# Sequence Changes in a Minibinder Against a 2'-5' RNA Ligase Superfamily Protein

The target was a 2'-5' RNA ligase superfamily protein from Pseudonocardiaceae, possibly a single domain of it.

Target sequence: MADALVCHFDDETESRLRELRKRLGEAGIDVPGERPGVTMARAGSIPAAARTALRGELELLSIPDLWLHTLGTLPGDERMLLLGAVVDTELLAVHSAVHDALAGKVKNPSAYYFPGAWIPYCALARGLDADQLARAFTALLPPEPVRAAVREISVVDTRTGDSEPLLAI

Starting minibinder, the first parent sequence: MSEEEKKRDKEYQFLAEVVKKAFERGDDSHLPFYIKMLKQAIENGYLSEETTKEARELIKKWEELQ

The predicted pose of the binder on its target:
Amino acid sequence: MADALVCHFDDETESRLRELRKRLGEAGIDVPGERPGVTMARAGSIPAAARTALRGELELLSIPDLWLHTLGTLPGDERMLLLGAVVDTELLAVHSAVHDALAGKVKNPSAYYFPGAWIPYCALARGLDADQLARAFTALLPPEPVRAAVREISVVDTRTGDSEPLLAI
Amino acid sequence: MSEEEKKRDKEYQFLAEVVKKAFERGDDSHLPFYIKMLKQAIENGYLSEETTKEARELIKKWEELQ
């Protein structure tokens, strides 16, 4: 099982992100049905003790708005279209606190989400071939940044879509 | 190794490069965290033999600096 710790947004932001996905669909791109979000951590398992530690930590934090700014993709075999979030000191502090709370409490953590190595993004489409990725980029030009208020932070089972909220704002 | 184990090993190869860069820059802001994660990955058997060897060298280097 793969668990992800995901920031989800207010209704207005979700609606805007789903509108972007709709435009991709009109361009012939298969788009995901899951809630749009930004993942702060992934692991094979985020068990109950880790979730309890996260709840305690998240209650103490001020969670900044995200600025989903830059249309992009990632290197390697995972071909996705994404909006990259602007990185600032407040976002990095929250991310570091999350990983301090998770350290030693999760199974098989993903190193791509570790402090100092994290690229925050919201995926718009995944599993694209090269031609589809080019079409997806073209469909969203010019890119429109999205200011995203975080409403909820949840652990999501990425295989089933089941979700447990840890913080509601 | 399973496909999941191969993907995890690749992620820790990436982490090893991050650690090397941190050493080169003299930036230890996350080094204690990275070293902890490398140790845990070795203990839990997440890593290939080659990646384990590299992780042990980086851990040793950190411990010698302490």

All structures and binding effects described here were computed by a model rather than measured, and experiments might show something different.

## 1. E4K/Y34F

This design replaced E4, on the binder's first helix, with lysine and Y34, on its second helix, with phenylalanine. It was predicted to be a far weaker binder than the parent sequence, which was kept. In the parent, E4 lay only near the edge of target N108, while the side chain of Y34 H-bonded to the backbone of target P115 and rested against that proline. The model could not place the new design confidently, so its contacts cannot be read. Phenylalanine has no hydroxyl with which to keep the H-bond, which may have contributed, but E4K was not tested separately.

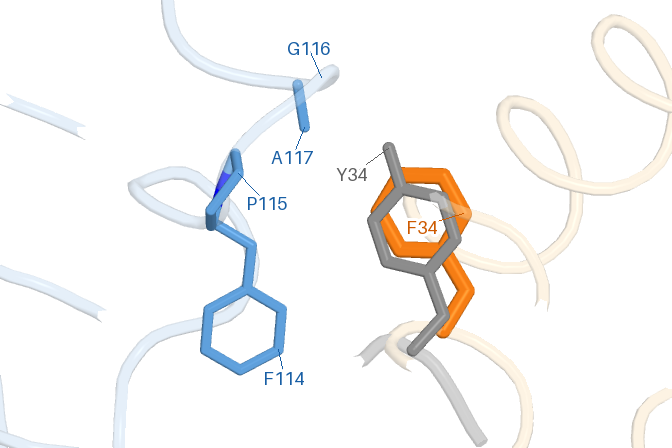
Close-up of Y34F near target residues F114, P115, G116 and A117, with the old side chain in gray, the new one in orange and the target's residues in blue. Each close-up shows one of several predicted models, with close polar atoms joined by dashes; the text counts only contacts that most of the models share.

## 2. Y34N/Y46Q

Here Y34 became asparagine, and Y46, in the loop after the second helix, became glutamine. The calculation favored the pair, and both replacements were carried into the parent sequence. N34 kept the H-bond to the backbone of target P115 but gave up the tyrosine's broader contact with the proline. Q46 exchanged an H-bond to the backbone of N108 for one to N108's side chain. Binder V18 gained contacts with target G116 and A117, whereas R8 and Y12 each lost an H-bond, to N108 and to the backbone of P109. A smaller polar group at 34 probably sufficed for the H-bond, though the two replacements' shares cannot be separated.

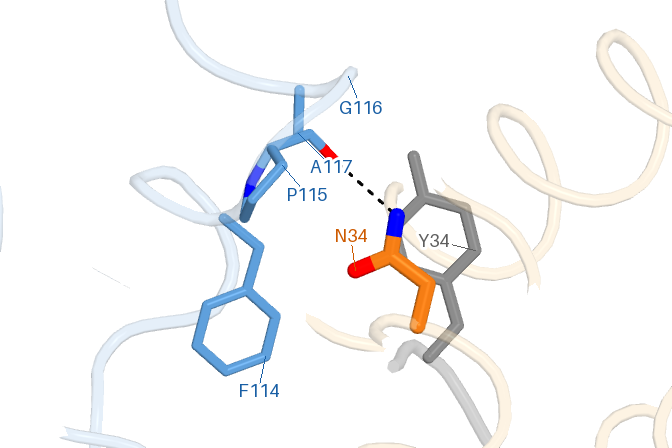
Close-up of Y34N near target residues F114, P115, G116 and A117.

## 3. F14A/Q40M

F14, on the first helix, was replaced by alanine, and Q40, on the second, by methionine. The modelled interaction became weaker, and the parent sequence stayed as it was. F14 had touched target Y112 and A117; A14 reached only Y112. Residue 40 stayed at the margin of target G104 in both forms. The likeliest reason is the lost bulk and aromaticity at 14, although Q40M may have played a part.

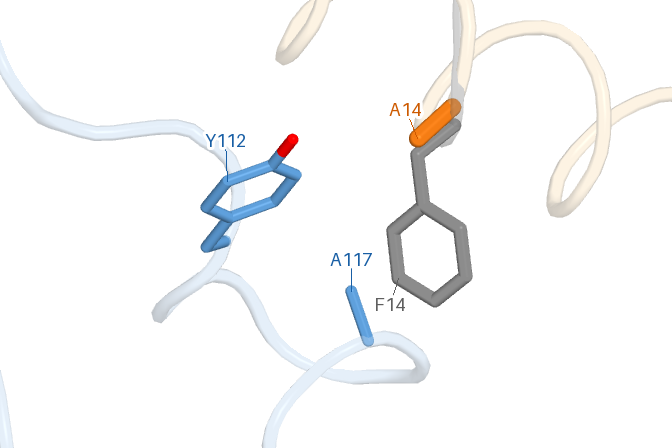
Close-up of F14A near target residues Y112 and A117.

## 4. H30T

A single replacement at the second helix, H30 to threonine, was predicted to boost binding, and T30 entered the parent sequence. Both side chains sat against target P115, so the listed contacts do not account for the gain. Threonine is smaller, and may simply have fitted beside the proline more easily than the histidine ring.

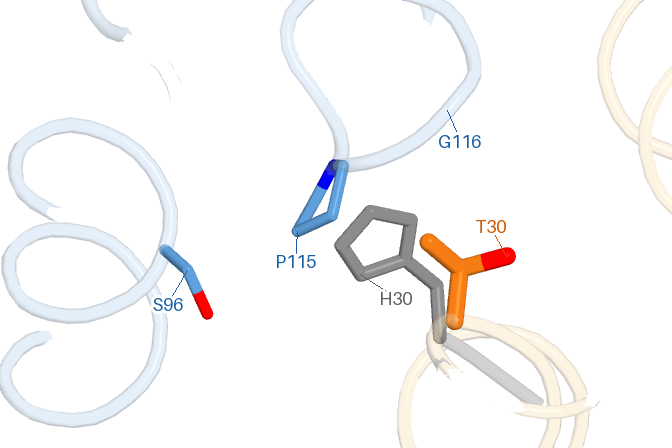
Close-up of H30T near target residues S96, P115 and G116.

## 5. K7E/N34Q/T52V

This design combined K7E on the first helix, N34Q on the second and T52V on the third. It was disfavored by the calculation, and none of the three was kept. Q34 preserved the H-bond to the backbone of target P115, T30 gained contact with G116, and E7 came only marginally near Y112. T52 had no steady target contact before or after. The contacts therefore do not explain the loss, and no single replacement can be blamed.

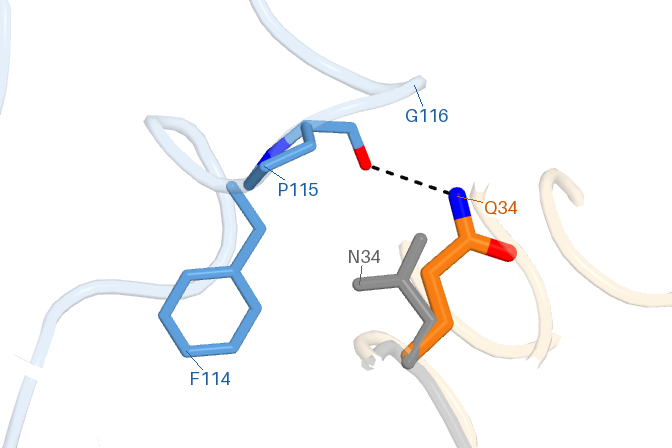
Close-up of N34Q near target residues F114, P115 and G116.

## 6. T30D

T30 was replaced by aspartate, alone. Binding was predicted to diminish, so threonine remained in the parent sequence. D30 still touched target P115 and even added an H-bond to the backbone of G116, which makes the result surprising from contacts alone. A possible reason is the cost of placing a negative charge against the nonpolar proline, a cost that neutral threonine avoids.

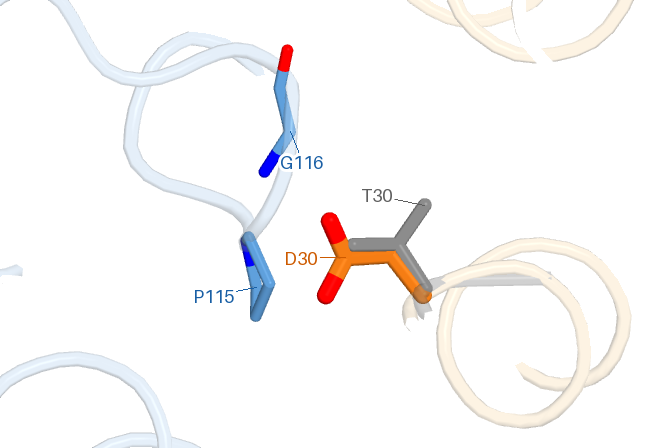
Close-up of T30D near target residues P115 and G116.

## 7. F14H/L38F

F14 became histidine and L38, on the second helix, became phenylalanine. The modelled interaction got stronger, and both replacements joined the parent sequence. H14 stayed against target Y112 but lost the contact with A117 that F14 had made. Position 38 had no steady target contact in either form. Elsewhere, R8 regained its H-bond to N108 and F33 reached A103. Histidine keeps an aromatic ring beside Y112 while adding polarity, which may suit this spot, but L38F could also have contributed.

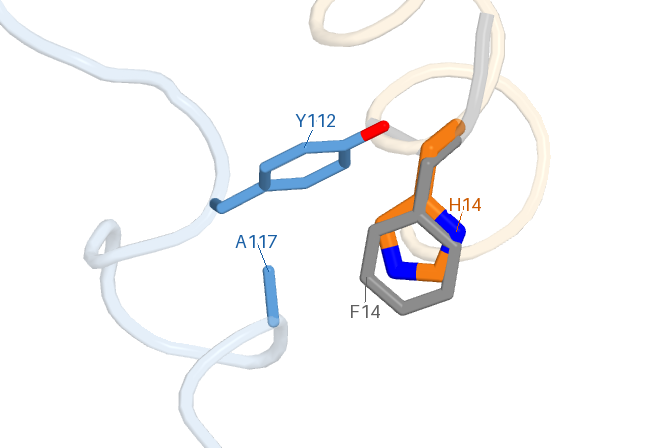
Close-up of F14H near target residues Y112 and A117.

## 8. K7I/P32A

K7, on the first helix, was changed to isoleucine and P32, on the second, to alanine. The calculation found essentially no change, and the parent sequence was retained. Neither position held a steady target contact before or after, which fits the neutral outcome. The one recorded difference was that T30 lost its contact with target P115, without a visible penalty.

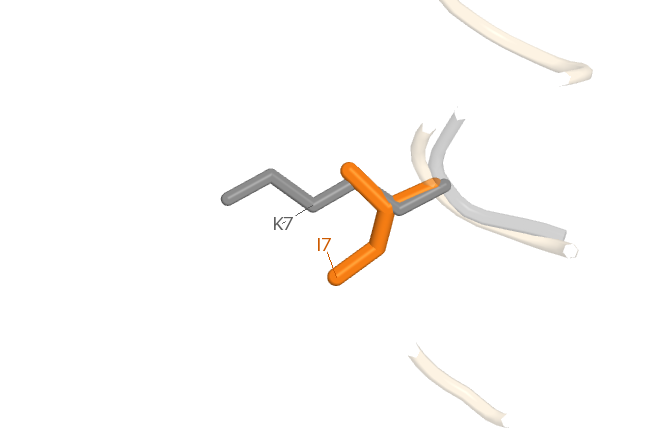
Close-up of K7I, with no target residue close enough to be drawn.

## 9. E4W/R8G/E11Q

Three first-helix residues changed together: E4 to tryptophan, R8 to glycine and E11 to glutamine. The design was expected to be a much weaker binder, and the parent sequence was unchanged. E4 had touched target M1, but W4 found no steady contact. R8's H-bond to N108 disappeared with its side chain, and F33 lost A103. Q11, by contrast, kept all of E11's contacts: H-bonds to S110 and the backbone of A111, and packing against S110 and Y112. Glycine also tends to loosen helices, a plausible factor, though the three effects were not isolated.

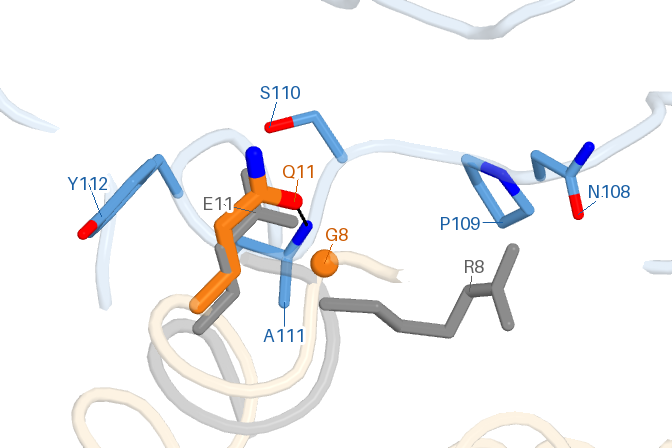
Close-up of E11Q and R8G near target residues N108, P109, S110, A111 and Y112.

## 10. E4F/R8I/Q40I

E4 became phenylalanine, R8 isoleucine and Q40 isoleucine. Together they were predicted to improve binding, and all three were taken into the parent sequence. F4 left target M1 and settled against N108. I8 gave up arginine's H-bond to N108 for slight proximity to M1 and P109, while I40 remained at the fringe of G104. The new aromatic contact at N108 may have outweighed the lost H-bond, but the gain belongs to the group.

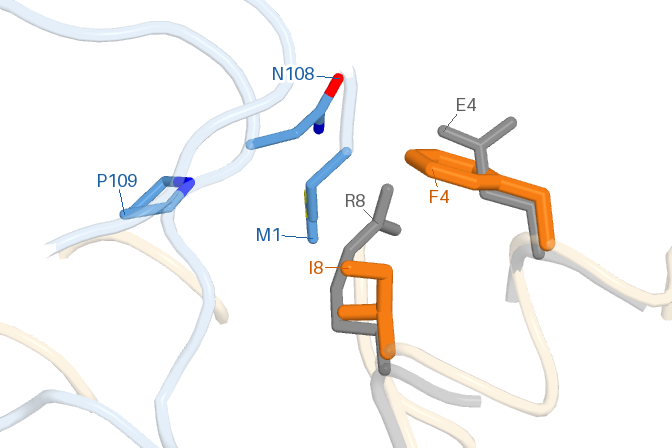
Close-up of E4F and R8I near target residues M1, N108 and P109.

## 11. K10R/F33Y

K10, on the first helix, was replaced by arginine and F33, on the second, by tyrosine. The prediction was a far weaker interaction, and the parent sequence stood. K10 had formed a salt bridge with target D77, and F33 had lain among H99, A103, F114 and P115. With the new pair, the model gave no trustworthy placement. Arginine keeps the positive charge, so the hydroxyl that tyrosine adds to a largely nonpolar pocket is one suspect, but the design does not settle it.

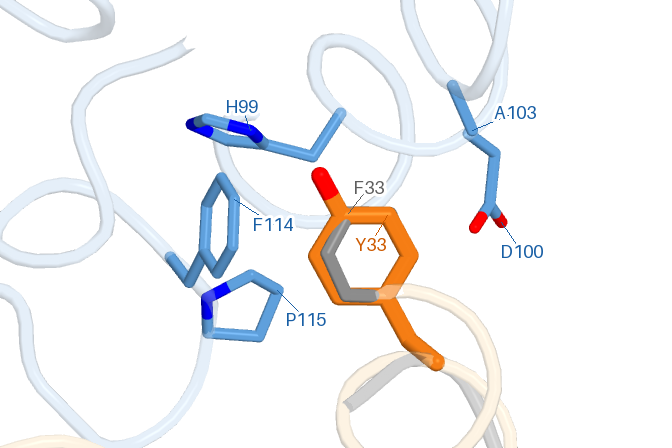
Close-up of F33Y near target residues H99, D100, A103, F114 and P115, with the variant laid onto the earlier design's pose.

## 12. L15A

L15, on the first helix, was shortened to alanine with nothing else altered. Predicted binding was virtually unchanged, and leucine was retained. L15 had touched target A111 and F114; A15 only grazed A111. The leucine's extra bulk apparently contributed little here, despite the contacts it made.

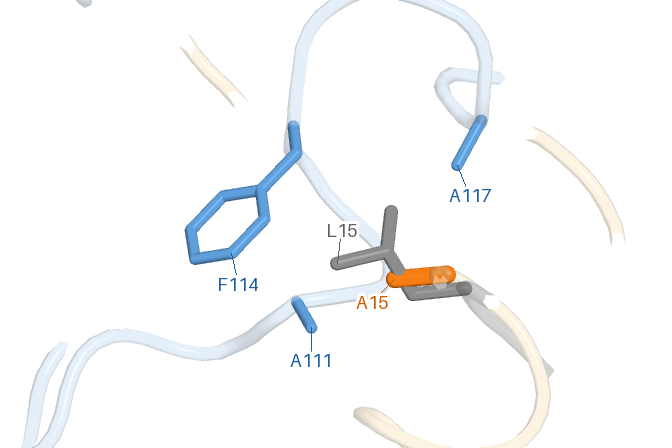
Close-up of L15A near target residues A111, F114 and A117.

## 13. E11K/F33P/Q46E

This design carried E11K on the first helix, F33P on the second and Q46E in the following loop. It was strongly disfavored by the calculation, leaving the parent sequence in place. E11 had supplied H-bonds to target S110 and the backbone of A111, F33 had filled the space between H99, A103, F114 and P115, and Q46 had been only near N108. No reliable pose was obtained for the variant. Reversing the charge at 11 and putting a helix-breaking proline at 33 are both plausible causes, and they cannot be told apart.

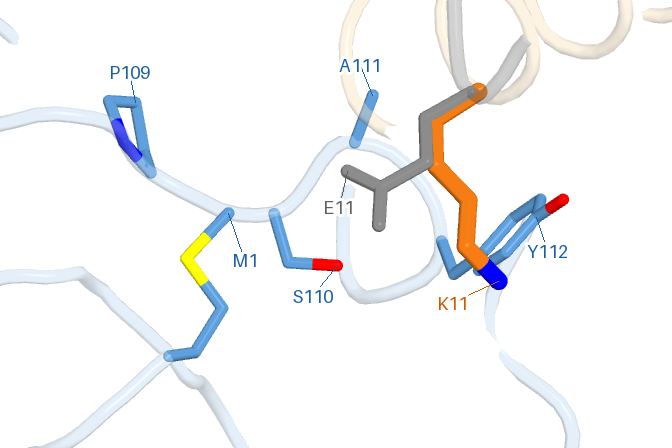
Close-up of E11K near target residues M1, P109, S110, A111 and Y112, with the variant laid onto the earlier design's pose.

## 14. H14M/K36W/I40Y

H14 was replaced by methionine, and K36 and I40, both on the second helix, by tryptophan and tyrosine. The modelled interaction weakened, so the parent sequence was kept. Yet contacts increased: M14 touched target A117 as well as Y112, W36 met A103 and G104, and Y40 rested on G104. The contacts do not explain the loss, and the design shows only that added contact did not guarantee a better prediction.

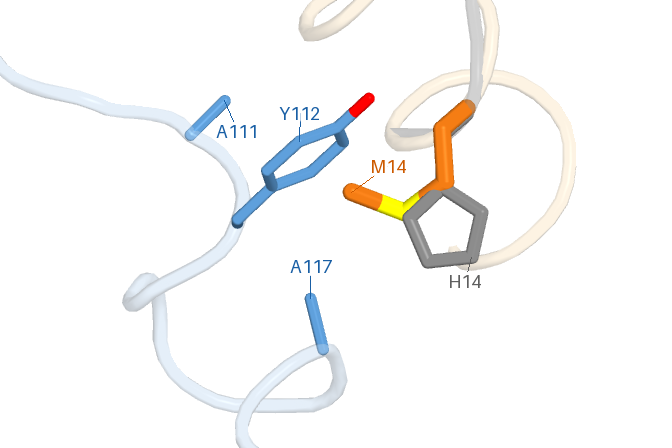
Close-up of H14M near target residues A111, Y112 and A117.

## 15. F4L/N34D

F4 became leucine and N34 became aspartate. The design was expected to bind far more weakly, and neither replacement was adopted. L4 lost the contact with target N108, and D34 lost the H-bond to the backbone of P115, ending only near P109. Aspartate is similar in size to asparagine but charged, so charge probably mattered at 34, while the loss of the ring at 4 may have added to the damage.

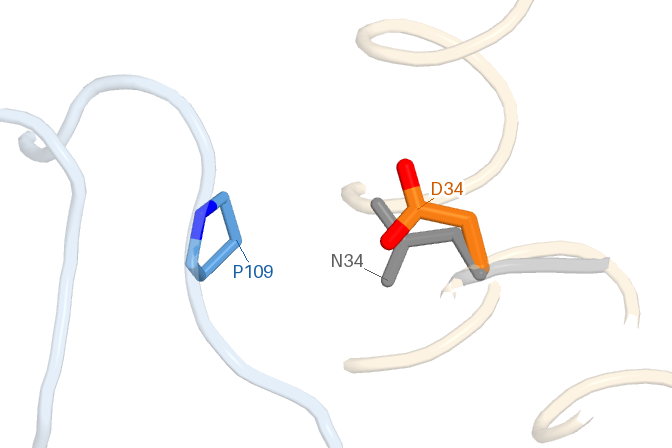
Close-up of N34D near target residue P109, with the old binder laid onto the new pose.

## 16. E11D/Q46L

E11 was shortened to aspartate and Q46 was changed to leucine. Binding was predicted to diminish, and the parent sequence was retained. D11 kept the H-bond to target S110 but lost the one to the backbone of A111 and the contact with Y112. L46 stayed on the margin of N108 and P109. Aspartate's shorter reach plausibly explains part of the loss, with Q46L's share unknown.

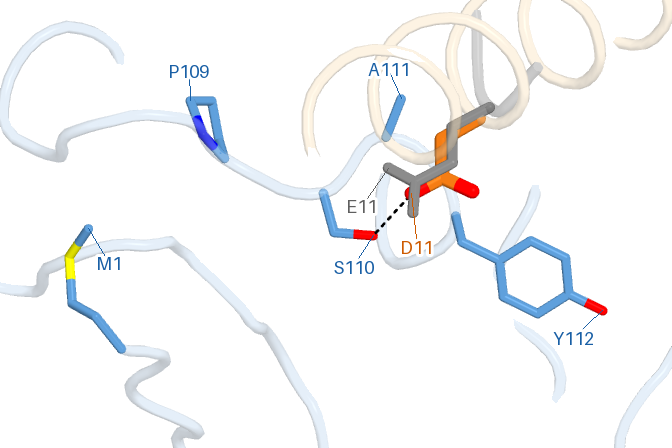
Close-up of E11D near target residues M1, P109, S110, A111 and Y112.

## 17. K7P/E11D

E11D appeared again, now with K7 replaced by proline. The calculation gave a much weaker interaction, and the parent sequence remained. This time D11 held H-bonds to both target S110 and the backbone of A111, and still touched A111 and Y112. P7 made no steady contact, and F4 lost N108. Proline is poorly suited to the inside of a helix and may have disturbed this segment, though E11D could have contributed.

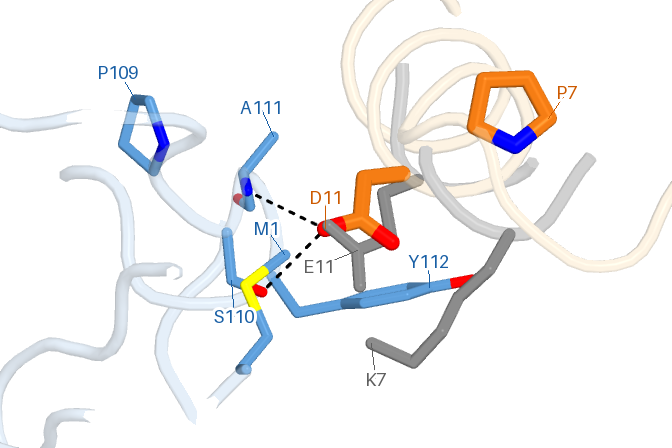
Close-up of E11D and K7P near target residues M1, P109, S110, A111 and Y112.

## 18. E11Y

E11 alone was replaced by tyrosine. The design was predicted to be a far weaker binder, and glutamate was kept. E11 had H-bonded to target S110 and the backbone of A111 while touching S110 and Y112; with Y11, the model found no dependable pose. Since nothing else changed, the loss belongs to this replacement, probably because the larger, uncharged ring could not stand in for the carboxylate.

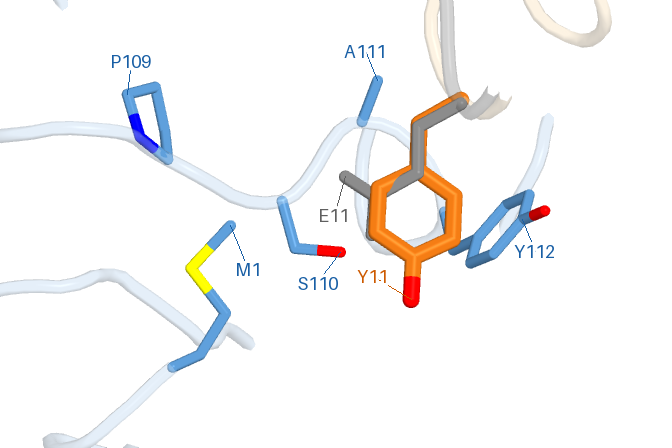
Close-up of E11Y near target residues M1, P109, S110, A111 and Y112, with the variant laid onto the earlier design's pose.

## Final design

The best design was the one formed by E4F/R8I/Q40I, which also carried Y34N, Y46Q, H30T, F14H and L38F. It was predicted to bind far more strongly than the starting minibinder.

Final sequence: MSEFEKKIDKEYQHLAEVVKKAFERGDDSTLPFNIKMFKIAIENGQLSEETTKEARELIKKWEELQ

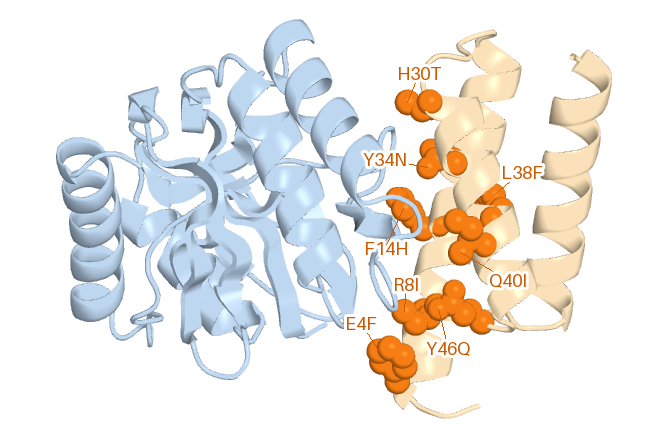
The whole final complex, with the target in pale blue, the binder in pale orange and the side chains that differ from the start shown as orange spheres.

## What this target wants from a binder

The predictions favor a two-helix interface. On the first helix, E11 is the clearest requirement: an acidic side chain long enough to H-bond to target S110 and the backbone of A111. Tyrosine there failed on its own, and aspartate, glutamine and lysine appeared only in weakened designs, always with other replacements. K10 offers a positive charge to D77, though its importance was not isolated. Near Y112, histidine at 14 was favored over phenylalanine alongside L38F, while alanine and methionine appeared in weaker combinations. Phenylalanine at 4, against N108, belonged to a favored group. L15 tolerated trimming to alanine.

On the second helix, position 30 calls for a small, neutral side chain beside P115: threonine was favored over both histidine and aspartate in single replacements. Position 34 seems to want a compact, neutral polar group that H-bonds to the backbone of P115. Asparagine served in a favored pair, whereas phenylalanine, glutamine and aspartate all occurred in weakened designs. F33 is best left as phenylalanine among H99, A103, F114 and P115, since tyrosine and proline both coincided with lost poses, albeit in company. Y12, V18 and M37 also touch the target but were never varied.

The predictions advise against charge beside P115, against proline or glycine within the first helix, with the caveat that neither was tested alone, and against judging a replacement by its number of contacts, since several designs kept or gained contacts and were still predicted to bind less well.